Study Questions: A Three-Helix Minibinder Against Coronafacic Acid Synthetase

The target is coronafacic acid synthetase from Bacteria, possibly a single domain of it. Coronafacic acid is the polyketide part of the plant toxin coronatine. The target's sequence is: MTTKTEIAERVKGMLVDDLFLADTAEEIGDDAELGTELGMDSVGFVELATIVGEVFEISVSDTDIGQGHFATVRSLTDFIHARLAEKAAPTAVSA

All structures and outcomes here are computed, not measured: they are what a structure prediction model expects, and real binding may differ.

The binder is a 64-residue minibinder, and the first parent sequence is: SRDRERLYDLFFRDFREMYPEYRERAGLTEEEERVIERALKERDDARKLMEIYRRIMKRMRERR

Predicted starting complex, target first:
């Protein structure tokens, strides 16, 4: 099972390598606001949502951005972790 | 997927709105401008436009 720590590290890597919001992953605090503190614009939020959906192989929509799941590394990590847990449930109760 | 298509639609809309600022701040080449303007007109090159966006963001960060 992919841990929240691993997810957060991968997310920070995207913020550095794909969105160029910081020079190193270590300088990004888990609770830093991606928009107001790191300077991500609306185009960046949509790009990040697209990358996250592709990298983690989960469904991501514009609604997820509007609901605040992309506000910080922590909120995005929690969102991804939950979606991965849903995907990995081989004895899905809802079936 | 519909979610991905909606994200692409939002990307094109928001990128079109921001493009004059990116063009000015990033110092785009004529070739980059041509690729972007075609992608915005045709809406078939979302992945190309996303690659250009990454170069724009990198340039703007390097110039800060």
């Amino acid at each position: 099972m992919t841990t929240k720590t691993e997810i957060a590290e991968r997310v920070k890597g995207m913020l550095v390598d794909d969105l160029f919001l910081a020079d190193t992953a270590e300088e990004i605090g888990d609770d830093a606001e991606l928009g107001t503190e790191l300077g991500m614009d609306s185009v960046g939020f949509v790009e990040l949502a697209t990358i996250v959906g592709e990298v983690f192989e989960i469904s991501v929509s514009d609604t997820d951005i509007g609901q605040g799941h992309f506000a910080t590394v922590r909120s995005l990590t929690d969102f991804i972790h939950a979606r991965l847990a849903e995907k990995a449930a081989p004895t899905a109760v809802s079936a | 997927s519909r979610d991905r298509e909606r994200l692409y639609d939002l990307f094109f809309r928001d990128f079109r709105e921001m493009y004059p600022e990116y063009r000015e701040r990033a110092g785009l080449t004529e070739e980059e401008e041509r690729v972007i303007e075609r992608a915005l007109k045709e809406r078939d090159d979302a992945r190309k436009l996303m690659e250009i966006y990454r170069r724009i963001m990198k340039r703007m960060r390097e110039r800060r």

The target site combines a greasy patch (Val43, Val46, Ala49, Val60) with acidic residues around it (Asp18, Asp23, Asp41, Glu47, Glu54, Asp62). Phe20 and Ala22 add a second nonpolar area. The binder meets this site with helices 1 and 3. In helix 1, Leu7, Leu10, Phe11, Phe15 and Met18 cover the valines. In helix 3, Arg47, Arg54 and Arg61 pair with acids, while Tyr53 reaches Asp41 and Gly44. Each candidate below is compared with the current parent sequence, and its edits are carried forward only if predicted binding improves.

1. Q: The first candidate is L7I + F11W, both in binder helix 1. Leu7 packs against target Val46, Ala49, Ser61 and Asp62, and Phe11 against Val43. What happens to binding in the L7I + F11W variant?
A: It likely goes down, by a large margin, so the parent sequence stays. Ile7 keeps only Ser61 and Asp62. Trp11 gains Val46 and Glu47, including a hydrogen bond to Glu47. Perhaps the branched Ile7 fills the greasy patch less well, but the two edits are not separated.

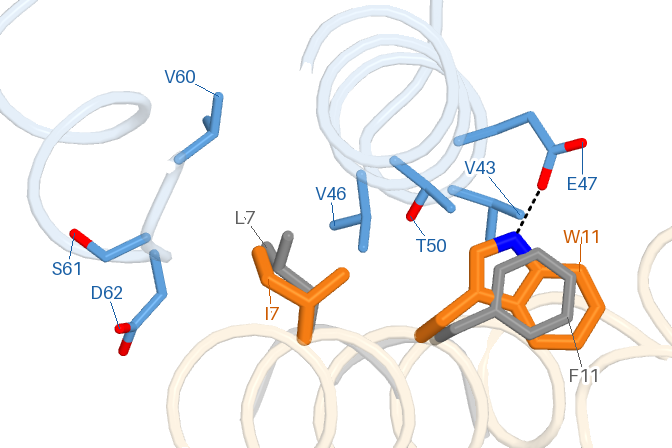
Close-up of L7I + F11W, with the old side chains in gray, the new ones in orange and target residues including Val43, Val46, Glu47 and Asp62 in blue. In every panel, a dashed line is a polar contact in that particular model; only those that persist from model to model count as bonds in the text.

2. Q: The next candidate is D3A, near the start of helix 1, where Asp3 rests on target Val60 and Ser61. Characterise the binding outcome of D3A.
A: Unchanged binding, by prediction; the edit is not carried forward. Ala3 only grazes Ser59, Val60 and Ser61. The acid's contacts there probably contribute little, since a much smaller, uncharged side chain does about as well.

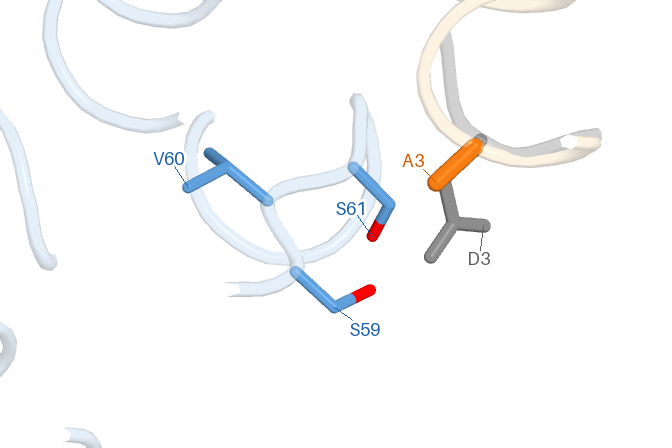
Close-up of D3A beside target residues Ser59, Val60 and Ser61.

3. Q: This candidate is L7M + R64K. Leu7 covers target Val46, Ala49, Ser61 and Asp62 from helix 1, while Arg64, in the loop at the binder's end, comes only marginally close to Asp23. After L7M + R64K, does the binder bind the target more or less avidly?
A: Less avidly, it seems, and the parent sequence stands. Met7 keeps Val46, Ser61 and Asp62 but loses Ala49, Lys64 has no steady contact, and nearby Leu10 loses Val46. The thinner nonpolar contact may explain the drop, though the edits were made together.

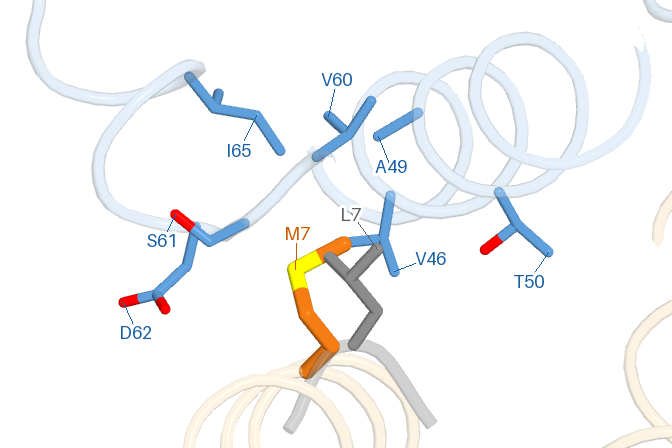
Close-up of L7M near target residues Val46, Ala49, Ser61 and Asp62.

4. Q: The candidate V35I falls in helix 2, where Val35 has no steady contact with the target. Any binding penalty from V35I?
A: None expected, and no bonus either, so the edit is dropped. Ile35 also makes no steady contact. Leu10 loses its contact with Asp62, apparently without consequence. Swapping one nonpolar side chain for a slightly larger one away from the target is a mild change.

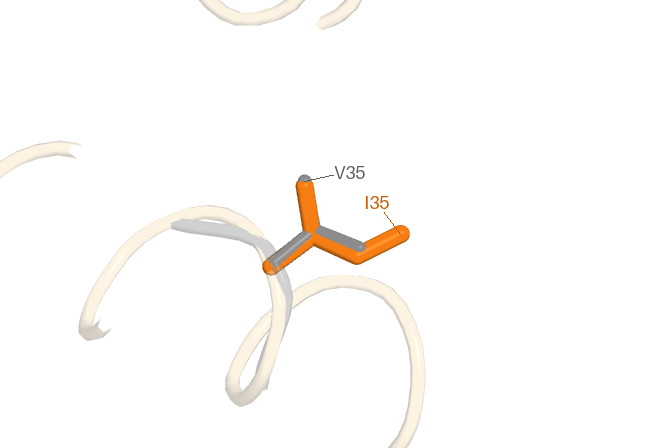
Close-up of V35I, with no target residue close enough to be drawn.

5. Q: The candidate D44T changes a binder loop residue, Asp44, that has no steady contact with the target. What happens to binding in the D44T variant?
A: It likely stays put, and the parent sequence is kept. Thr44 makes no steady contact either. Removing a charge here does not register, probably because the position is away from the interface.

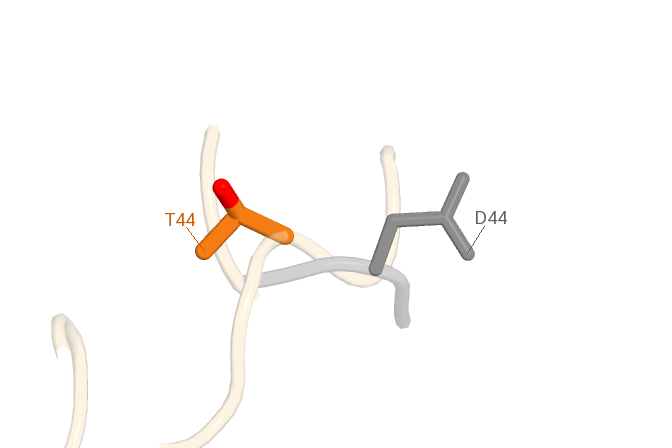
Close-up of D44T, with no target residue close enough to be drawn.

6. Q: This candidate is D14A + M57R. Asp14, in helix 1, hydrogen-bonds to target Ser42; Met57, in helix 3, only skims Leu19 and Phe20. Characterise the binding outcome of D14A + M57R.
A: Unchanged binding, as far as the model can tell; neither edit is kept. Ala14 packs against Ser42 and Val43. Arg57 packs on Phe20 and hydrogen-bonds to the backbone of Leu19. Elsewhere, Met18 gains Asp41, while Asp3 loses Val60 and Arg6 loses its salt bridge with Asp62. Gains and losses may offset one another.

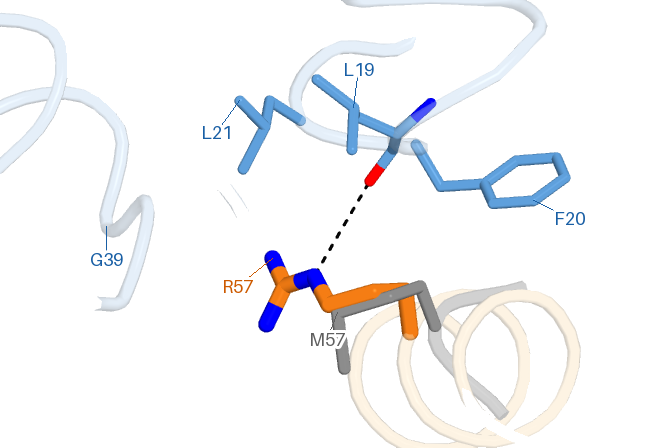
Close-up of M57R near target residues Leu19, Phe20, Leu21 and Gly39.

7. Q: The candidate D14A now stands alone, again replacing the Asp14 that hydrogen-bonds to target Ser42. After D14A, does the binder bind the target more or less avidly?
A: Apparently neither; predicted binding looks unchanged, and Asp14 remains. Ala14 packs on Ser42 and Val43, and Met18 again gains Asp41. The small nonpolar contact seems to make up for the lost hydrogen bond. Compared with the previous candidate, this also suggests that M57R adds little.

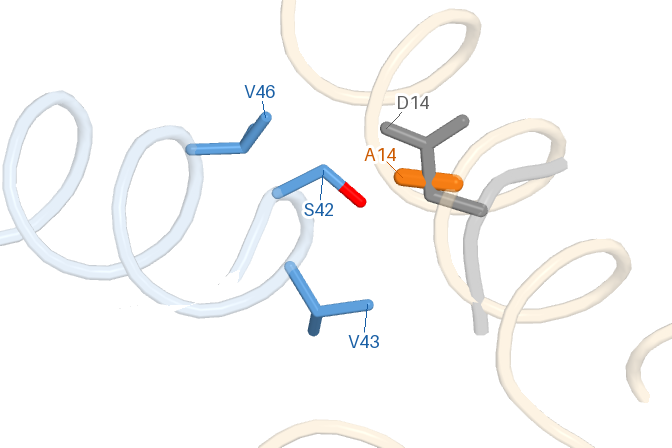
Close-up of D14A near target residues Ser42, Val43 and Val46.

8. Q: The candidate D14L places a larger nonpolar side chain at the same helix 1 position, once more giving up the hydrogen bond from Asp14 to target Ser42. Any binding penalty from D14L?
A: None; it's a predicted bonus, and D14L joins the parent sequence. Leu14 packs on Ser42, while Leu10 loses Asp62. The listed contacts do not fully account for the gain. Since alanine also removes the charge without improving binding, the added nonpolar bulk of leucine is the likelier reason.

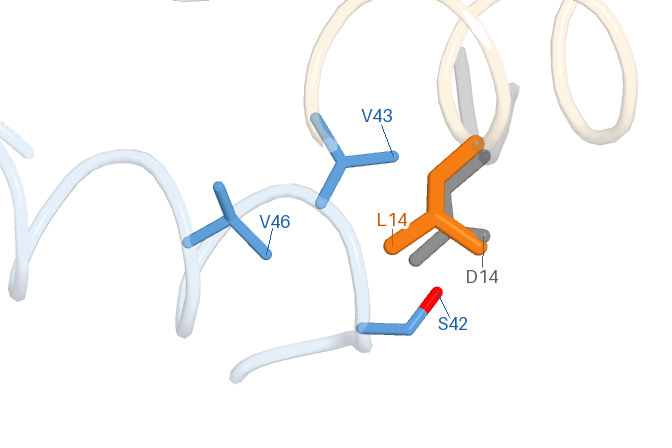
Close-up of D14L near target residues Ser42, Val43 and Val46.

9. Q: The candidate L14P + M50F edits both contact helices. Leu14 packs on target Ser42 from helix 1, and Met50 packs on Glu47 and Thr50 from helix 3. What happens to binding in the L14P + M50F variant?
A: It likely goes down, and steeply; the parent sequence keeps Leu14 and Met50. Phe50 holds the same two contacts, but Pro14 only grazes Ser42, Val43 and Val46, and both Leu7 and Leu10 lose Val46. Proline fits poorly within a helix, which may be the main trouble, though the pair was not split.

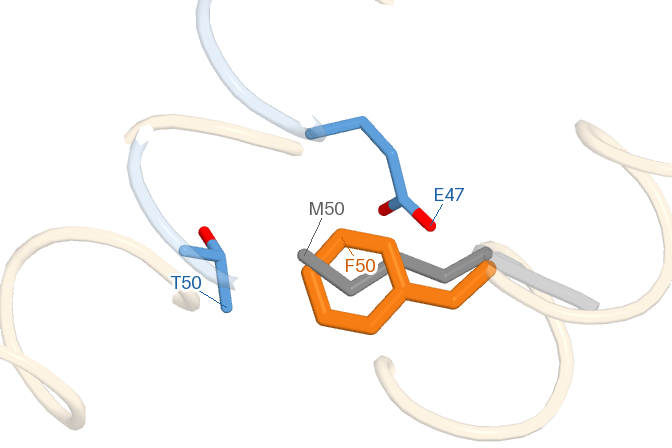
Close-up of M50F near target residues Glu47 and Thr50.

10. Q: The candidate E5A changes Glu5 in helix 1, which has no steady contact with the target. Characterise the binding outcome of E5A.
A: Unchanged binding is predicted, and the edit is not adopted. Ala5 has no steady contact either, so losing this negative charge appears to matter little.

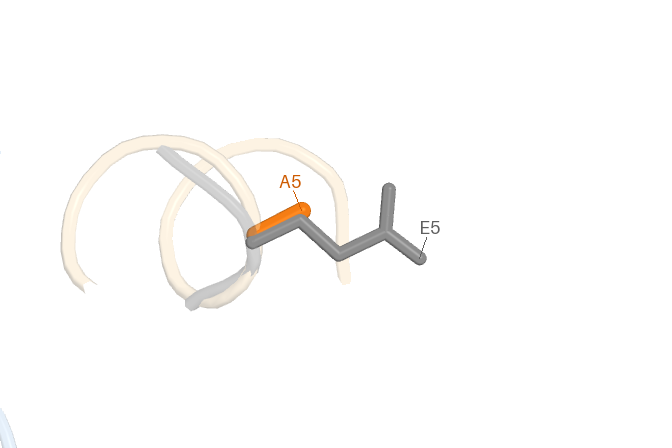
Close-up of E5A, with no target residue close enough to be drawn.

11. Q: This candidate is M50R + R64Q. Met50, in helix 3, packs on target Glu47 and Thr50; Arg64, in the end loop, has no steady contact. After M50R + R64Q, does the binder bind the target more or less avidly?
A: More avidly, it seems, and both edits enter the parent sequence. Arg50 still packs on Glu47 and Thr50 and adds salt bridges with Glu47 and Glu54, although Arg47 gives up its own with Glu54. Gln64 touches nothing steadily. The positive charge facing two acids is the likelier source of the gain, but the pair leaves this unproven.

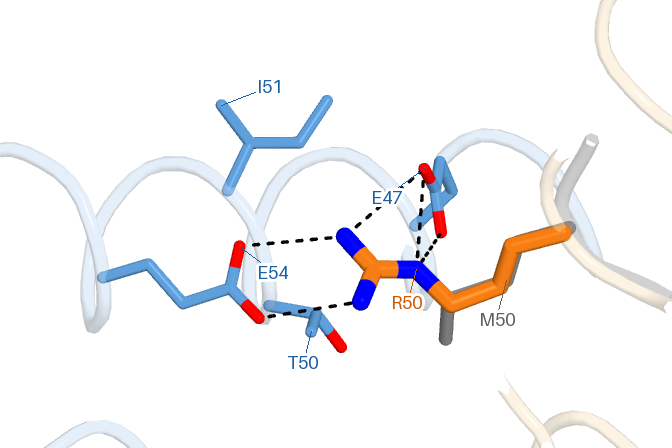
Close-up of M50R near target residues Glu47, Thr50, Ile51 and Glu54.

12. Q: The candidate R50M + M57R returns position 50 to methionine. Arg50 has salt bridges with target Glu47 and Glu54 and packs on Glu47 and Thr50; Met57 only brushes Leu19 and Phe20. Any binding penalty from R50M + M57R?
A: Yes, a predicted penalty, so Arg50 and Met57 stay. Met50 keeps only Thr50, and Arg57 makes just marginal contacts around Leu19 to Leu21 and Gly39. Losing the charge pairing is a plausible cause, especially as M57R seemed to add little earlier, but the edits came together.

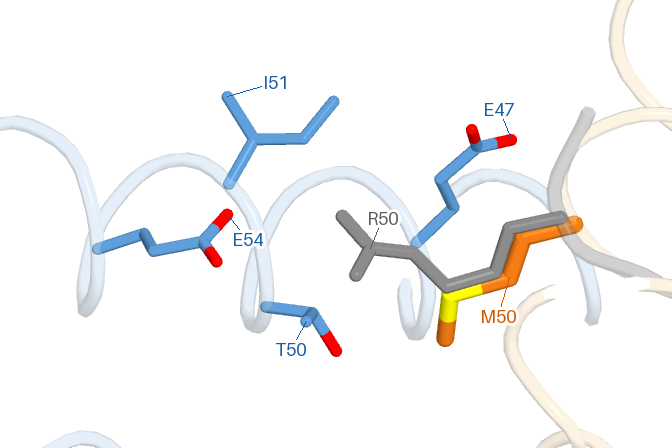
Close-up of R50M near target residues Glu47, Thr50, Ile51 and Glu54.

13. Q: The candidate is L10M + R61M. Leu10, in helix 1, packs on target Val46. Arg61, in helix 3, packs on Phe20 and Ala22, hydrogen-bonds to the backbone of Leu21 and forms a salt bridge with Asp23. What happens to binding in the L10M + R61M variant?
A: It likely goes down, and the parent sequence stands. Met10 keeps Val46 and gains Asp62, but Met61 retains only Phe20. An uncharged side chain cannot pair with Asp23, which may explain the loss, though L10M is not ruled out.

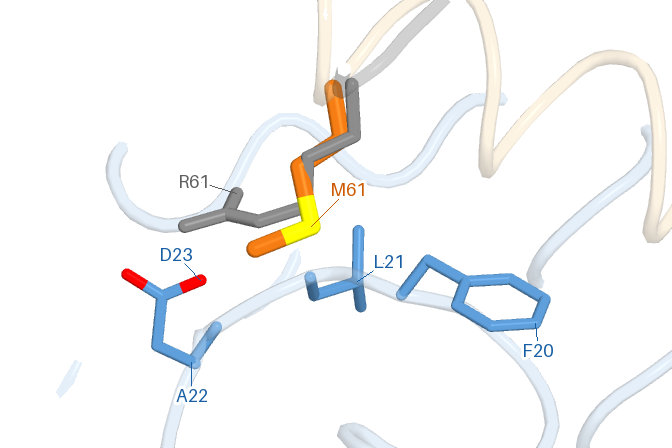
Close-up of R61M near target residues Phe20, Leu21, Ala22 and Asp23.

14. Q: The candidate A39I + M57V pairs a helix 2 residue, Ala39, that has no steady target contact with helix 3's Met57, which barely reaches target Leu19 and Phe20. Characterise the binding outcome of A39I + M57V.
A: Improved binding, by prediction; both edits are carried forward. Val57 packs on Phe20, while Ile39 still has no steady contact. Asp3 gains Ser61, Phe11 loses Glu47, and Arg61's hydrogen bond shifts from the backbone of Leu21 to that of Phe20. The nonpolar contact with Phe20 may help, but the contacts do not settle which edit matters.

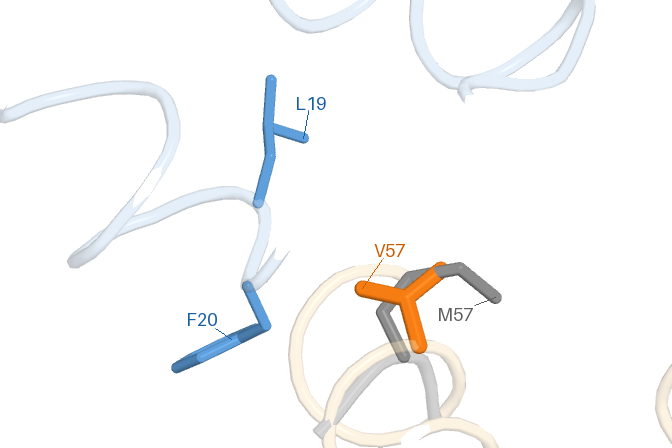
Close-up of M57V near target residues Leu19 and Phe20.

15. Q: The candidate is F11I + R54L. Phe11, in helix 1, packs on target Val43 and Val46; Arg54, in helix 3, forms a salt bridge with Glu47. After F11I + R54L, does the binder bind the target more or less avidly?
A: Less avidly, it seems, so neither edit is kept. Ile11 holds Val46 but loses Val43, and Leu54 packs on Asp18 with no salt bridge. A smaller nonpolar side chain and a lost positive charge could each contribute; their shares are unknown.

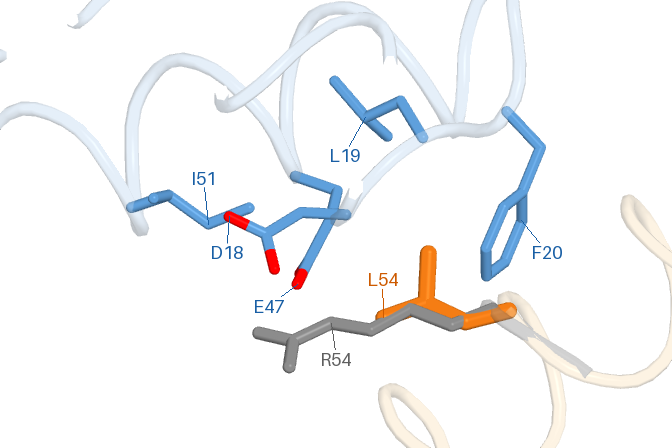
Close-up of R54L near target residues Asp18, Leu19, Phe20, Glu47 and Ile51.

16. Q: The candidate is Y8D + V57K. Tyr8, in helix 1, makes only slight contact with target Thr50 and Glu54; Val57, in helix 3, packs on Phe20. Any binding penalty from Y8D + V57K?
A: None predicted, and no bonus either; the parent sequence is retained. Asp8 has no steady contact, while Lys57 trades Phe20 for a salt bridge with Asp41. Arg4 gains Thr50, and Arg61 gains a hydrogen bond to the backbone of Leu21. The new charge pairing may offset the lost nonpolar contact.

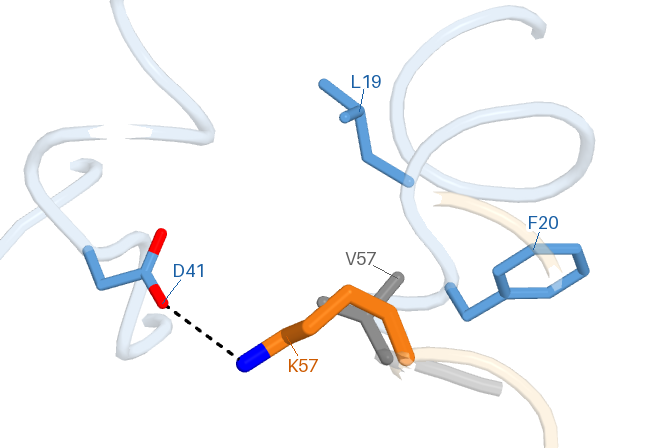
Close-up of V57K near target residues Leu19, Phe20 and Asp41.

The overall best is therefore the parent sequence carrying D14L, M50R, R64Q, A39I and M57V, predicted to bind far better than the starting design: SRDRERLYDLFFRLFREMYPEYRERAGLTEEEERVIERILKERDDARKLREIYRRIVKRMRERQ

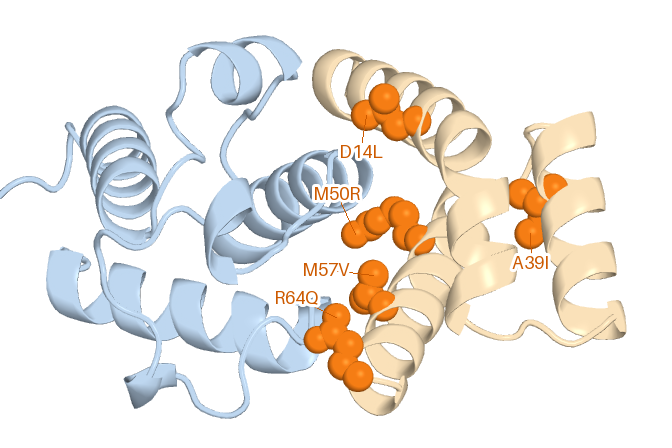
The whole final complex, with the target in pale blue, the binder in pale orange and the side chains that differ from the start as orange spheres.

What does this target want from a binder? The predictions favor a nonpolar face on helix 1 and positive charge on helix 3. On helix 1, Leu7, Leu10 and Phe11 cover the patch around target Val43 and Val46. Every substitution tried at these three positions came in a weaker pair, so keeping them is the cautious choice rather than a proven need. Position 14 gives the clearest lesson: leucine is favored over aspartate, while alanine merely matches aspartate.

On helix 3, arginine at position 50 suits target Glu47 and Glu54, Arg54 pairs with a nearby acid, and Arg61 joins Asp23 while resting on Phe20 and Ala22. The pairs that replaced these arginines with uncharged residues all weakened predicted binding, although each included a second edit. Position 57 looks more tolerant, since valine and lysine appear in equally ranked designs. Tyr22 and Tyr53 both hydrogen-bond to Asp41 but were never varied, so their importance remains untested.

The predictions advise against proline in the middle of helix 1, against trimming the nonpolar patch, and against giving up positive charge opposite the target's acids. Single edits at positions without steady contact, such as 5, 35 and 44, changed little.